Student: The target is a flavin reductase from Micromonosporaceae: MTEGTEHLPARPSWDCRVCAQPWPCPPARETLGRGHNRMDLAVKMWDYLEEAARDMPQVPAPELFDRFLRWTQ

The starting nanobody, numbered sequentially along its chain, is: QWQLVESGGGLVQAGGSLRLSCTASGFTVSSFYNGWYRQTAGNEREWVAFILKSGLLFYADSVKGRFTISRDNAKNTVYLQMNSLKPEDTAVYYCATLGTYGGKSVSYWGQGTPVTVSS

Co-folded model of the target and the binder:
């Protein structure tokens, strides 16, 4: 696995380093979903949301929730 | 053992206010993510508000400006102050706590407290 093929967030923009879409992009969501059970995923994404909120204080909270948490349902 | 107990629900007229409480026992609320969800008959639970470990606050668009989540660490309690209530706020309200304990992810939910807003 190479750095260029892994869909990870760039900081502080939180854009995907590979596809430039807002992270978690669709490929990142698939990888995260495969790598964690539902509970672990929820906790992980709350942790990411907390960091993203610090990096992007201008982004409204409902938008961060939709981006980081809603897809984990 | 860990528990969450909600209280404060009831019947209120539109435009009124209610304050929900969620008291934890067995763990410290500020060490975890805390939130409020609600559920109407025949629908999935929907997120209402949450508070991060850092104390940052997040609200759903449908309640922003009307509801306030807060946490009182001395009482180990999370609150939801609901103002300017509308009939569409009628639901069972649940408090939830998420996080990690002993290297494992944990999720705790209260039993739910019904809120009915009459027109």
């Amino acid at each position: 696995m190479t750095e260029g093929t892994e869909h990870l967030p760039a900081r502080p923009s939180w854009d995907c380093r590979v596809c430039a879409q807002p992270w978690p992009c669709p490929p990142a969501r698939e990888t995260l979903g495969r790598g964690h059970n539902r509970m672990d995923l929820a906790v992980k994404m709350w942790d990411y949301l907390e960091e993203a909120a610090r990096d992007m204080p201008q982004v409204p909270a409902p938008e961060l929730f939709d981006r980081f948490l809603r897809w984990t349902q | 053992q860990w528990q969450l107990v909600e209280s404060g629900g009831g019947l209120v007229q539109a435009g009124g206010s209610l304050r929900l409480s969620c008291t934890a026992s067995g763990f410290t609320v500020s060490s975890f993510y805390n939130g409020w969800y609600r559920q109407t008959a025949g629908n999935e639970r929907e997120w209402v508000a949450f508070i991060l470990k850092s104390g940052l606050l997040f609200y759903a668009d449908s309640v922003k400006g009307r509801f306030t989540i807060s946490r009182d660490n001395a009482k180990n309690t999370v609150y939801l102050q609901m103002n300017s209530l509308k009939p569409e706020d009628t639901a069972v309200y649940y408090c939830a706590t998420l996080g990690t304990y002993g290297g494992k992810s944990v999720s705790y939910w209260g039993q739910g407290t019904p809120v009915t807003v009459s027109s």

Tutor: All structures and effects on binding here come from computational prediction, not laboratory measurement.

Student: The first design makes Leu52Arg, Ser54His and Phe58Val in the binder's CDR2. Leu52 rests against target Trp46 and Glu50, Ser54 hydrogen-bonds to that glutamate, and Phe58 touches target Leu49, Ala61 and Leu64. Is the predicted binding stronger or weaker?

Tutor: Weaker, so the starting sequence remains the working design. No reliable bound arrangement emerges. The mutations may disrupt both nonpolar packing and the bonding to target Glu50, but their effects can't be separated.

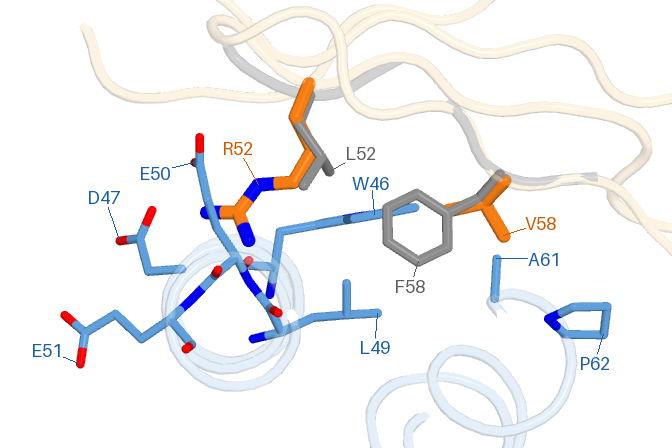
Phe58Val and Leu52Arg are overlaid on the earlier pose near target Trp46, Glu50 and Ala61, with old side chains gray, new ones orange and target residues blue. Throughout, dashed lines are the polar contacts of just the one model drawn; the text follows the consensus of the predictions, so the two can differ.

Student: Phe58Leu changes that same phenylalanine, and Ser107Phe replaces a CDR3 serine touching target Met39. Would the pair be worth keeping?

Tutor: Yes, predicted binding improves, and this becomes the working design. Leu58 meets target Trp46, Leu49 and Ala61, while Phe107 lies against target Met39. An aromatic ring probably suits methionine better than a small polar serine does, though either mutation could supply the gain.

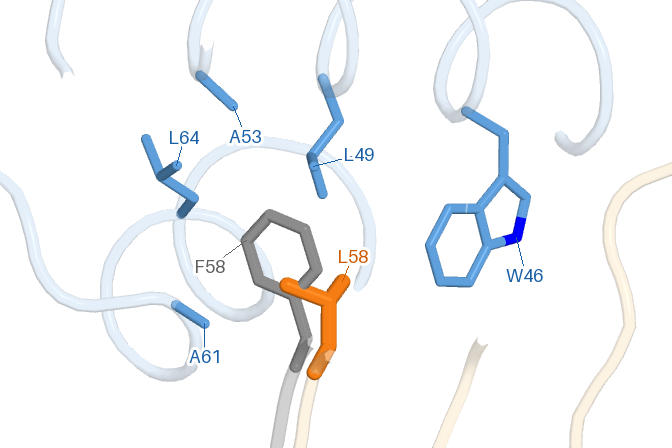
Phe58Leu is shown among target Trp46, Leu49, Ala61 and Leu64.

Student: Thr28, in CDR1, has no steady contact with the target. Would Thr28Ile make binding worse or better?

Tutor: Neither, by the prediction, and it isn't kept. Isoleucine also makes no lasting contact, so its extra nonpolar surface presumably goes unused.

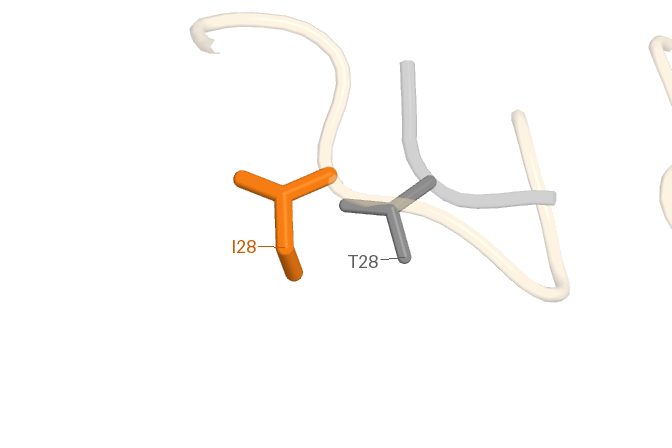
Thr28Ile is shown with no target residue close enough to draw.

Student: Binder Phe50 lies against target Trp46. Is Phe50Trp a stronger binder than the working design, or a weaker one?

Tutor: Neither; it is expected to bind about equally, so Phe50 stays. Tryptophan still meets target Trp46, while binder Ser105 loses its contact with target Val43. There seems to be room for a larger ring, but no net benefit.

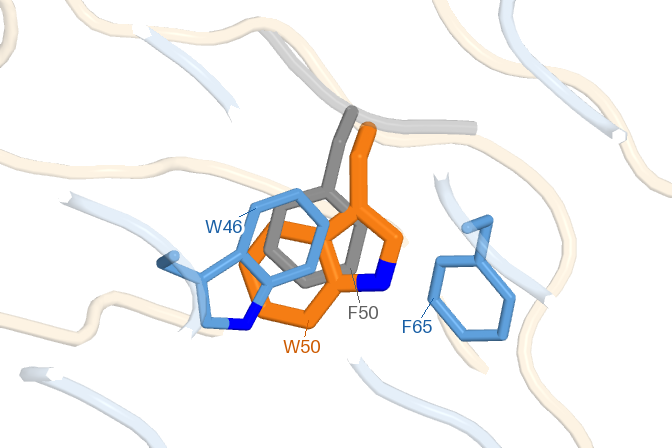
Phe50Trp is shown beside target Trp46 and Phe65.

Student: In CDR3, Thr100 only grazes target Val43, and Tyr101 has no steady partner. Would Thr100Ile with Tyr101Leu be worth adopting?

Tutor: No, computed binding declines, and the working design stands. The variant can't be placed reliably on the target, so there are no contacts to explain the loss.

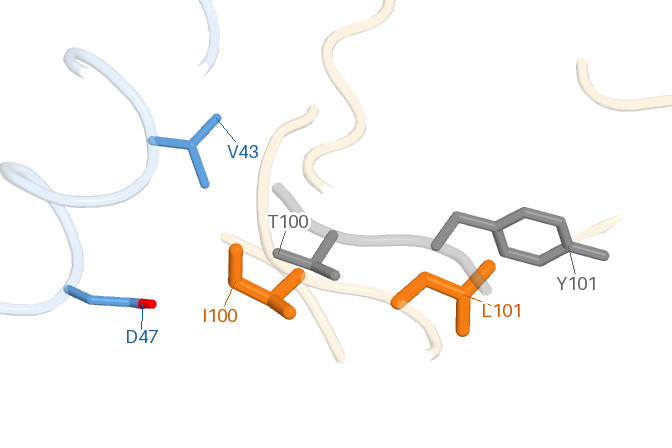
Thr100Ile and Tyr101Leu are shown with target Val43 and Asp47.

Student: Lys104, also in CDR3, makes no consistent target contact. Hypothetically, would Lys104Arg hurt or help?

Tutor: Neither; modelled binding is about the same, and lysine stays. Arginine keeps the positive charge and likewise finds no partner, which probably explains the indifference.

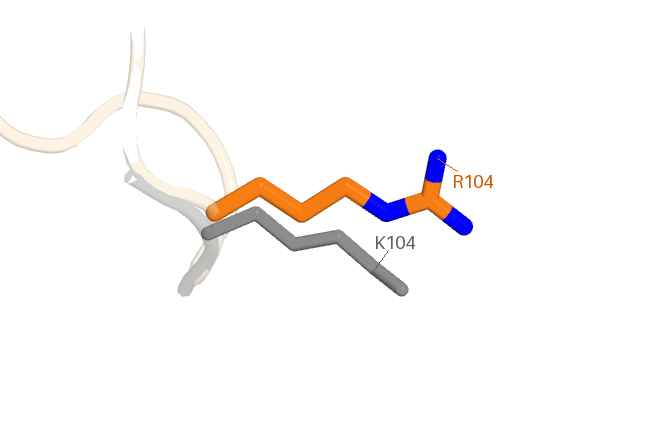
Lys104Arg is shown with no target residue in drawing range.

Student: Binder Leu98 touches target Val43 and Trp46. Suppose Leu98Thr joins Thr100Ile and Tyr101Leu, at those two positions with little or no contact. Stronger or weaker?

Tutor: Stronger in the prediction, and all three enter the working design. Thr98 keeps the contact with target Trp46, and Ile100 settles against target Val43. Elsewhere, binder Trp47 gains target Pro62, and binder Leu58 loses target Trp46. The other two mutations fare worse without Leu98Thr, so it makes the difference in this combination. Perhaps a smaller residue at 98 leaves room for Ile100 to reach the valine.

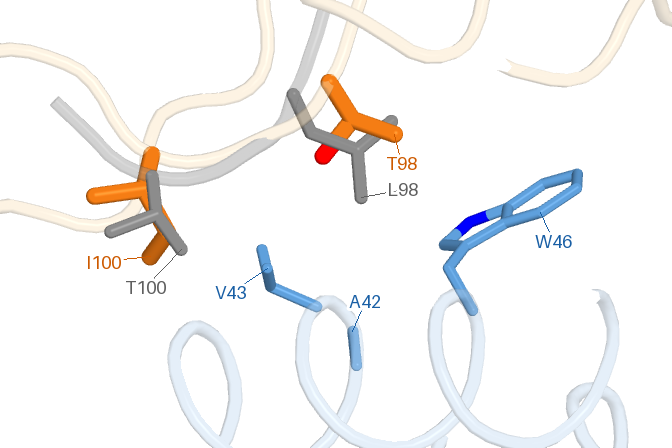
Leu98Thr and Thr100Ile are shown against target Ala42, Val43 and Trp46.

Student: Tyr33, in CDR1, touches target Trp46 and hydrogen-bonds to target Asp47 and Glu50. Binder Phe50 and Leu52 contact the same tryptophan. Would Tyr33Leu, Phe50Asp and Leu52Ile be worth keeping together?

Tutor: No, predicted binding falls sharply, with no dependable placement on the target. Leucine can't make the tyrosine's hydrogen bonds, and aspartate puts a negative charge against a largely nonpolar ring on an already acidic helix. Either could be costly.

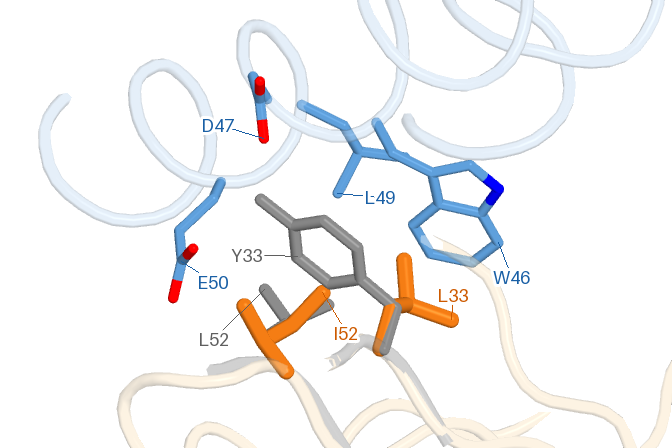
Tyr33Leu and Leu52Ile are overlaid on the earlier pose near target Trp46, Asp47 and Glu50.

Student: Tyr33Phe alone removes just the hydroxyl from the residue bonded to those two target acids. Would that be worse or better?

Tutor: Far worse, according to the prediction, so Tyr33 stays. Phe33 still lies against target Trp46, Asp47 and Glu50, and binder Leu58 picks up target Leu49, but both hydrogen bonds are gone. This points to the hydroxyl as crucial: a bare ring probably covers the carboxylates without giving them a polar partner.

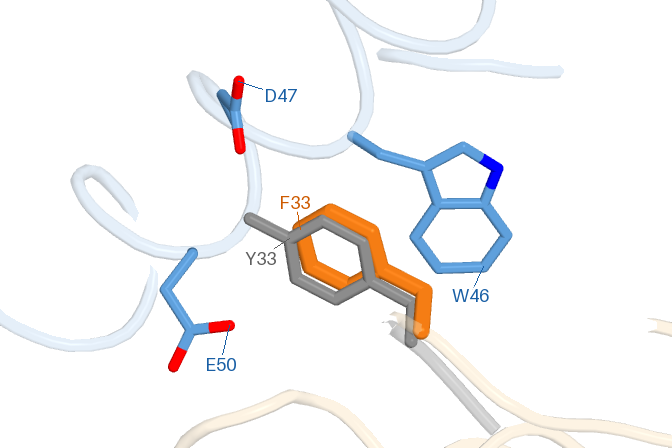
Tyr33Phe is shown with target Trp46, Asp47 and Glu50.

Student: Thr98Lys replaces the threonine touching target Trp46, and comes with Lys104Arg, at a position without steady contact. Is that a stronger binder or a weaker one?

Tutor: A much weaker one is predicted, without a trustworthy bound structure, and neither mutation is kept. Lys104Arg alone is neutral in an earlier design, so suspicion falls on Lys98. A long, charged side chain probably fits poorly beside target Val43 and Trp46.

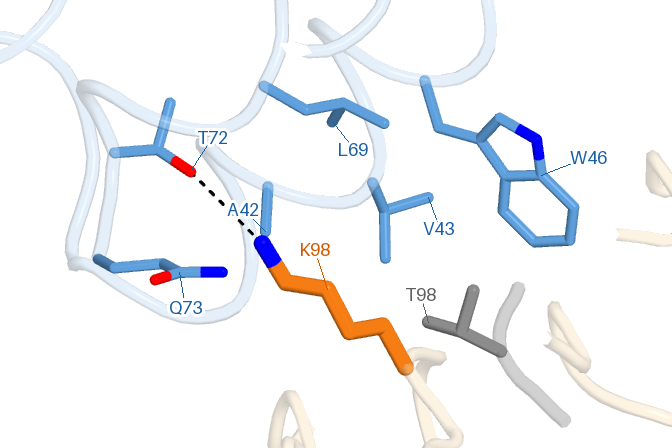
Thr98Lys is shown near target Ala42, Val43, Trp46 and Leu69.

Student: Leu56, in CDR2, rests on target Ala53. If Leu56His were adopted, would it be worth keeping?

Tutor: No, expected binding drops steeply, and the binder's position becomes uncertain. Alanine offers only a methyl group, which likely suits an aliphatic neighbour better than a flat, polar histidine.

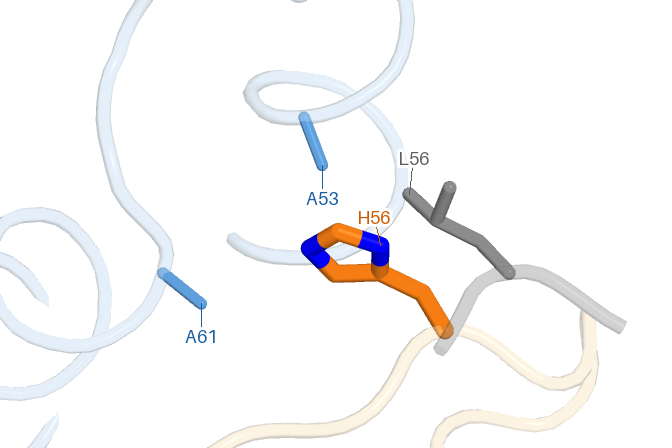
Leu56His is shown with target Ala53 and Ala61.

Student: Tyr33Ala, Phe50Trp and Leu52Gly change three residues around target Trp46, two of which also reach target Glu50. Would binding be worse or better?

Tutor: Much worse, as computed, so the working design is unchanged. No convincing complex emerges. Phe50Trp alone is tolerated in an earlier design, so the likelier causes are the two truncations, which strip away packing surface and the tyrosine's hydroxyl.

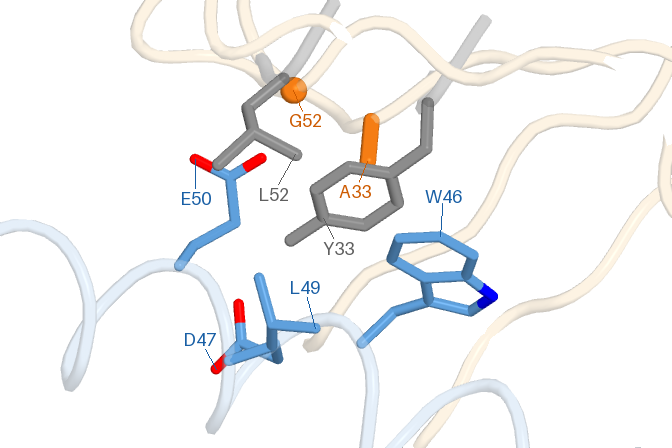
Tyr33Ala and Leu52Gly are shown near target Trp46, Asp47 and Glu50.

Student: Take Tyr33Leu, Leu56Met and Phe107Tyr. On the target, the old tyrosine bonds to Asp47 and Glu50, the leucine touches Ala53, and the phenylalanine touches Met39. Stronger or weaker?

Tutor: Far weaker in the prediction, and none is carried forward. The new contacts can't be read with confidence. Losing Tyr33 could be enough, judging from Tyr33Phe, so this says little about the other two mutations.

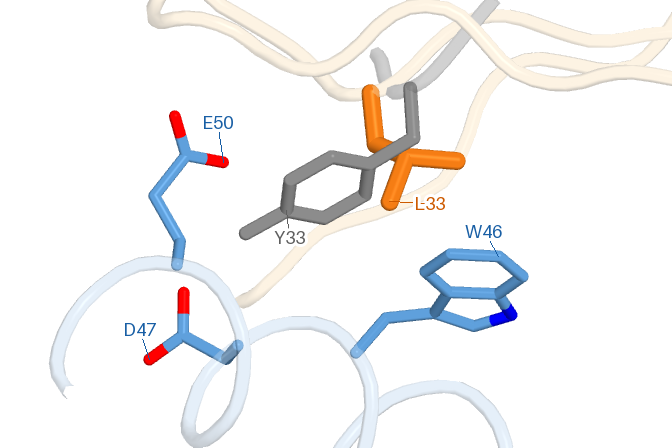
Tyr33Leu is shown beside target Trp46, Asp47 and Glu50.

Student: Binder Ser105 touches target Met39, Asp40 and Val43, hydrogen-bonding to the aspartate. Would Ser105Thr be worth adopting with Tyr33Phe and Phe50Leu, which alter two rings against target Trp46?

Tutor: No, modelled binding declines greatly, and no clear binding arrangement remains. Tyr33Phe is very damaging by itself, so whether Thr105 or Leu50 would be tolerated stays open.

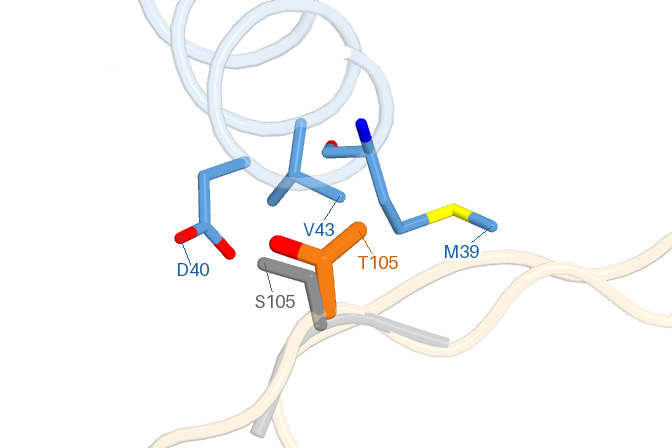
Ser105Thr is overlaid on the earlier pose beside target Met39, Asp40 and Val43.

Student: Hypothetically, would Leu56Ile, reshaping the side chain that touches target Ala53, make binding worse or better?

Tutor: Better, by the prediction, and it joins the working design. Ile56 touches both Ala53 and Arg54 of the target, while binder Phe50 gains target Phe65. Isoleucine stays nonpolar, unlike histidine, and branches closer to the backbone than leucine, which may fit this stretch of helix more closely.

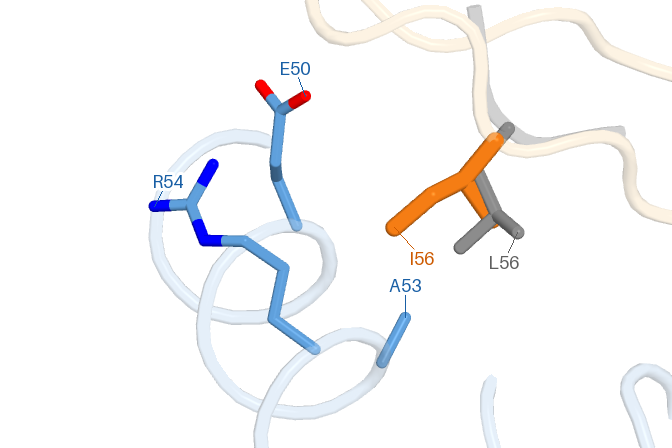
Leu56Ile is shown with target Glu50, Ala53 and Arg54.

Student: Thr28Ile and Val29Leu in CDR1, with Leu57Thr in CDR2, all replace residues lacking steady target contacts. Is this a stronger binder or a weaker one?

Tutor: Neither; predicted binding is about equal, and the mutations are left out. None of the new side chains engages the target consistently, which is probably why so little changes.

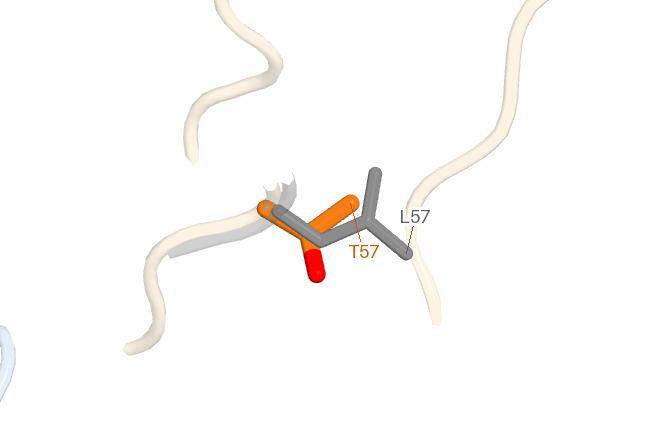
Leu57Thr is shown with no target residue near enough to include.

Student: Gly99, in CDR3, just brushes target Val43. Would Gly99Pro be worth keeping?

Tutor: No, computed binding falls a long way, with no well-defined position for the binder. Glycine permits backbone angles that proline forbids, so the mutation may distort the loop carrying Thr98 and Ile100.

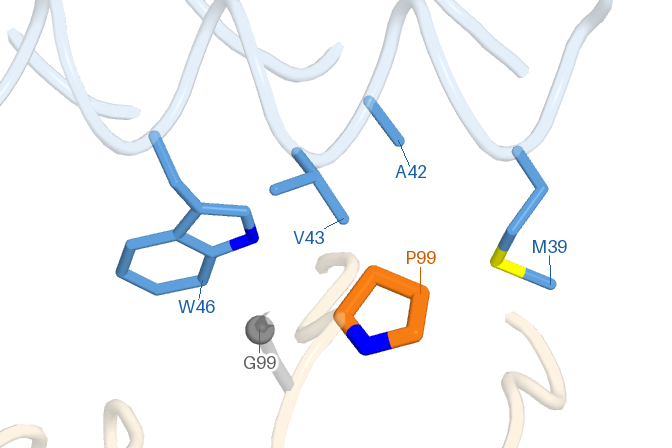
Gly99Pro is overlaid on the earlier pose near target Met39, Ala42, Val43 and Trp46.

Student: Which design comes out best overall?

Tutor: The one carrying Leu56Ile, Phe58Leu, Leu98Thr, Thr100Ile, Tyr101Leu and Ser107Phe. It is predicted to bind far better than the start, with moderate confidence in its modelled interface. Its sequence is: QWQLVESGGGLVQAGGSLRLSCTASGFTVSSFYNGWYRQTAGNEREWVAFILKSGILLYADSVKGRFTISRDNAKNTVYLQMNSLKPEDTAVYYCATTGILGGKSVFYWGQGTPVTVSS

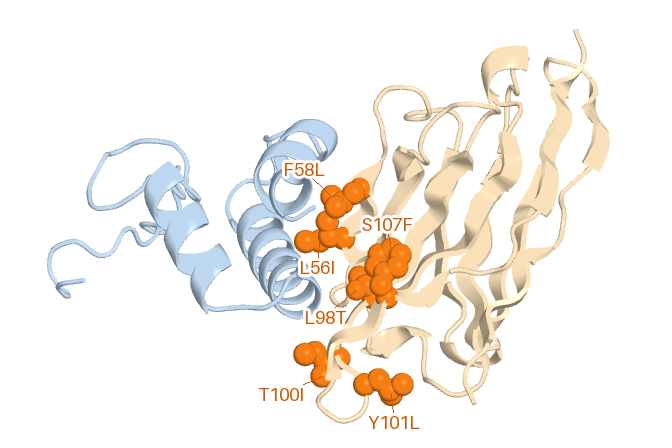
The final complex is shown with the target pale blue, the binder pale orange and the side chains that differ from the start as orange spheres.

Student: So what does this target want from a binder?

Tutor: The predictions favor nonpolar cover for its helical surface, with polar partners for its acids. At the centre, binder Tyr33, Phe50, Leu52 and Thr98 surround target Trp46. Tyrosine at 33 is the clearest requirement, its hydroxyl bonding to target Asp47, while either phenylalanine or tryptophan appears acceptable at 50. In the best design, binder Lys53 also forms a salt bridge with target Asp47, and binder Ser54 and Ser105 hydrogen-bond to target Glu50 and Asp40 respectively, though no design isolates these three.

Around that centre, the predictions favor hydrophobic side chains of suitable shape: Ile56 against target Ala53 and Arg54, Leu58 against target Ala61, Phe107 against target Met39, and Ile100 against target Val43 when paired with the small Thr98. The binder's framework Trp47 covers target Ala61, Pro62 and Phe65.

They argue against removing the Tyr33 hydroxyl, placing histidine at 56 or proline at 99, and probably against a charge at 50 or 98. The mutations tried at binder positions 28, 29, 57 and 104, which lack steady contacts, offer no predicted gain.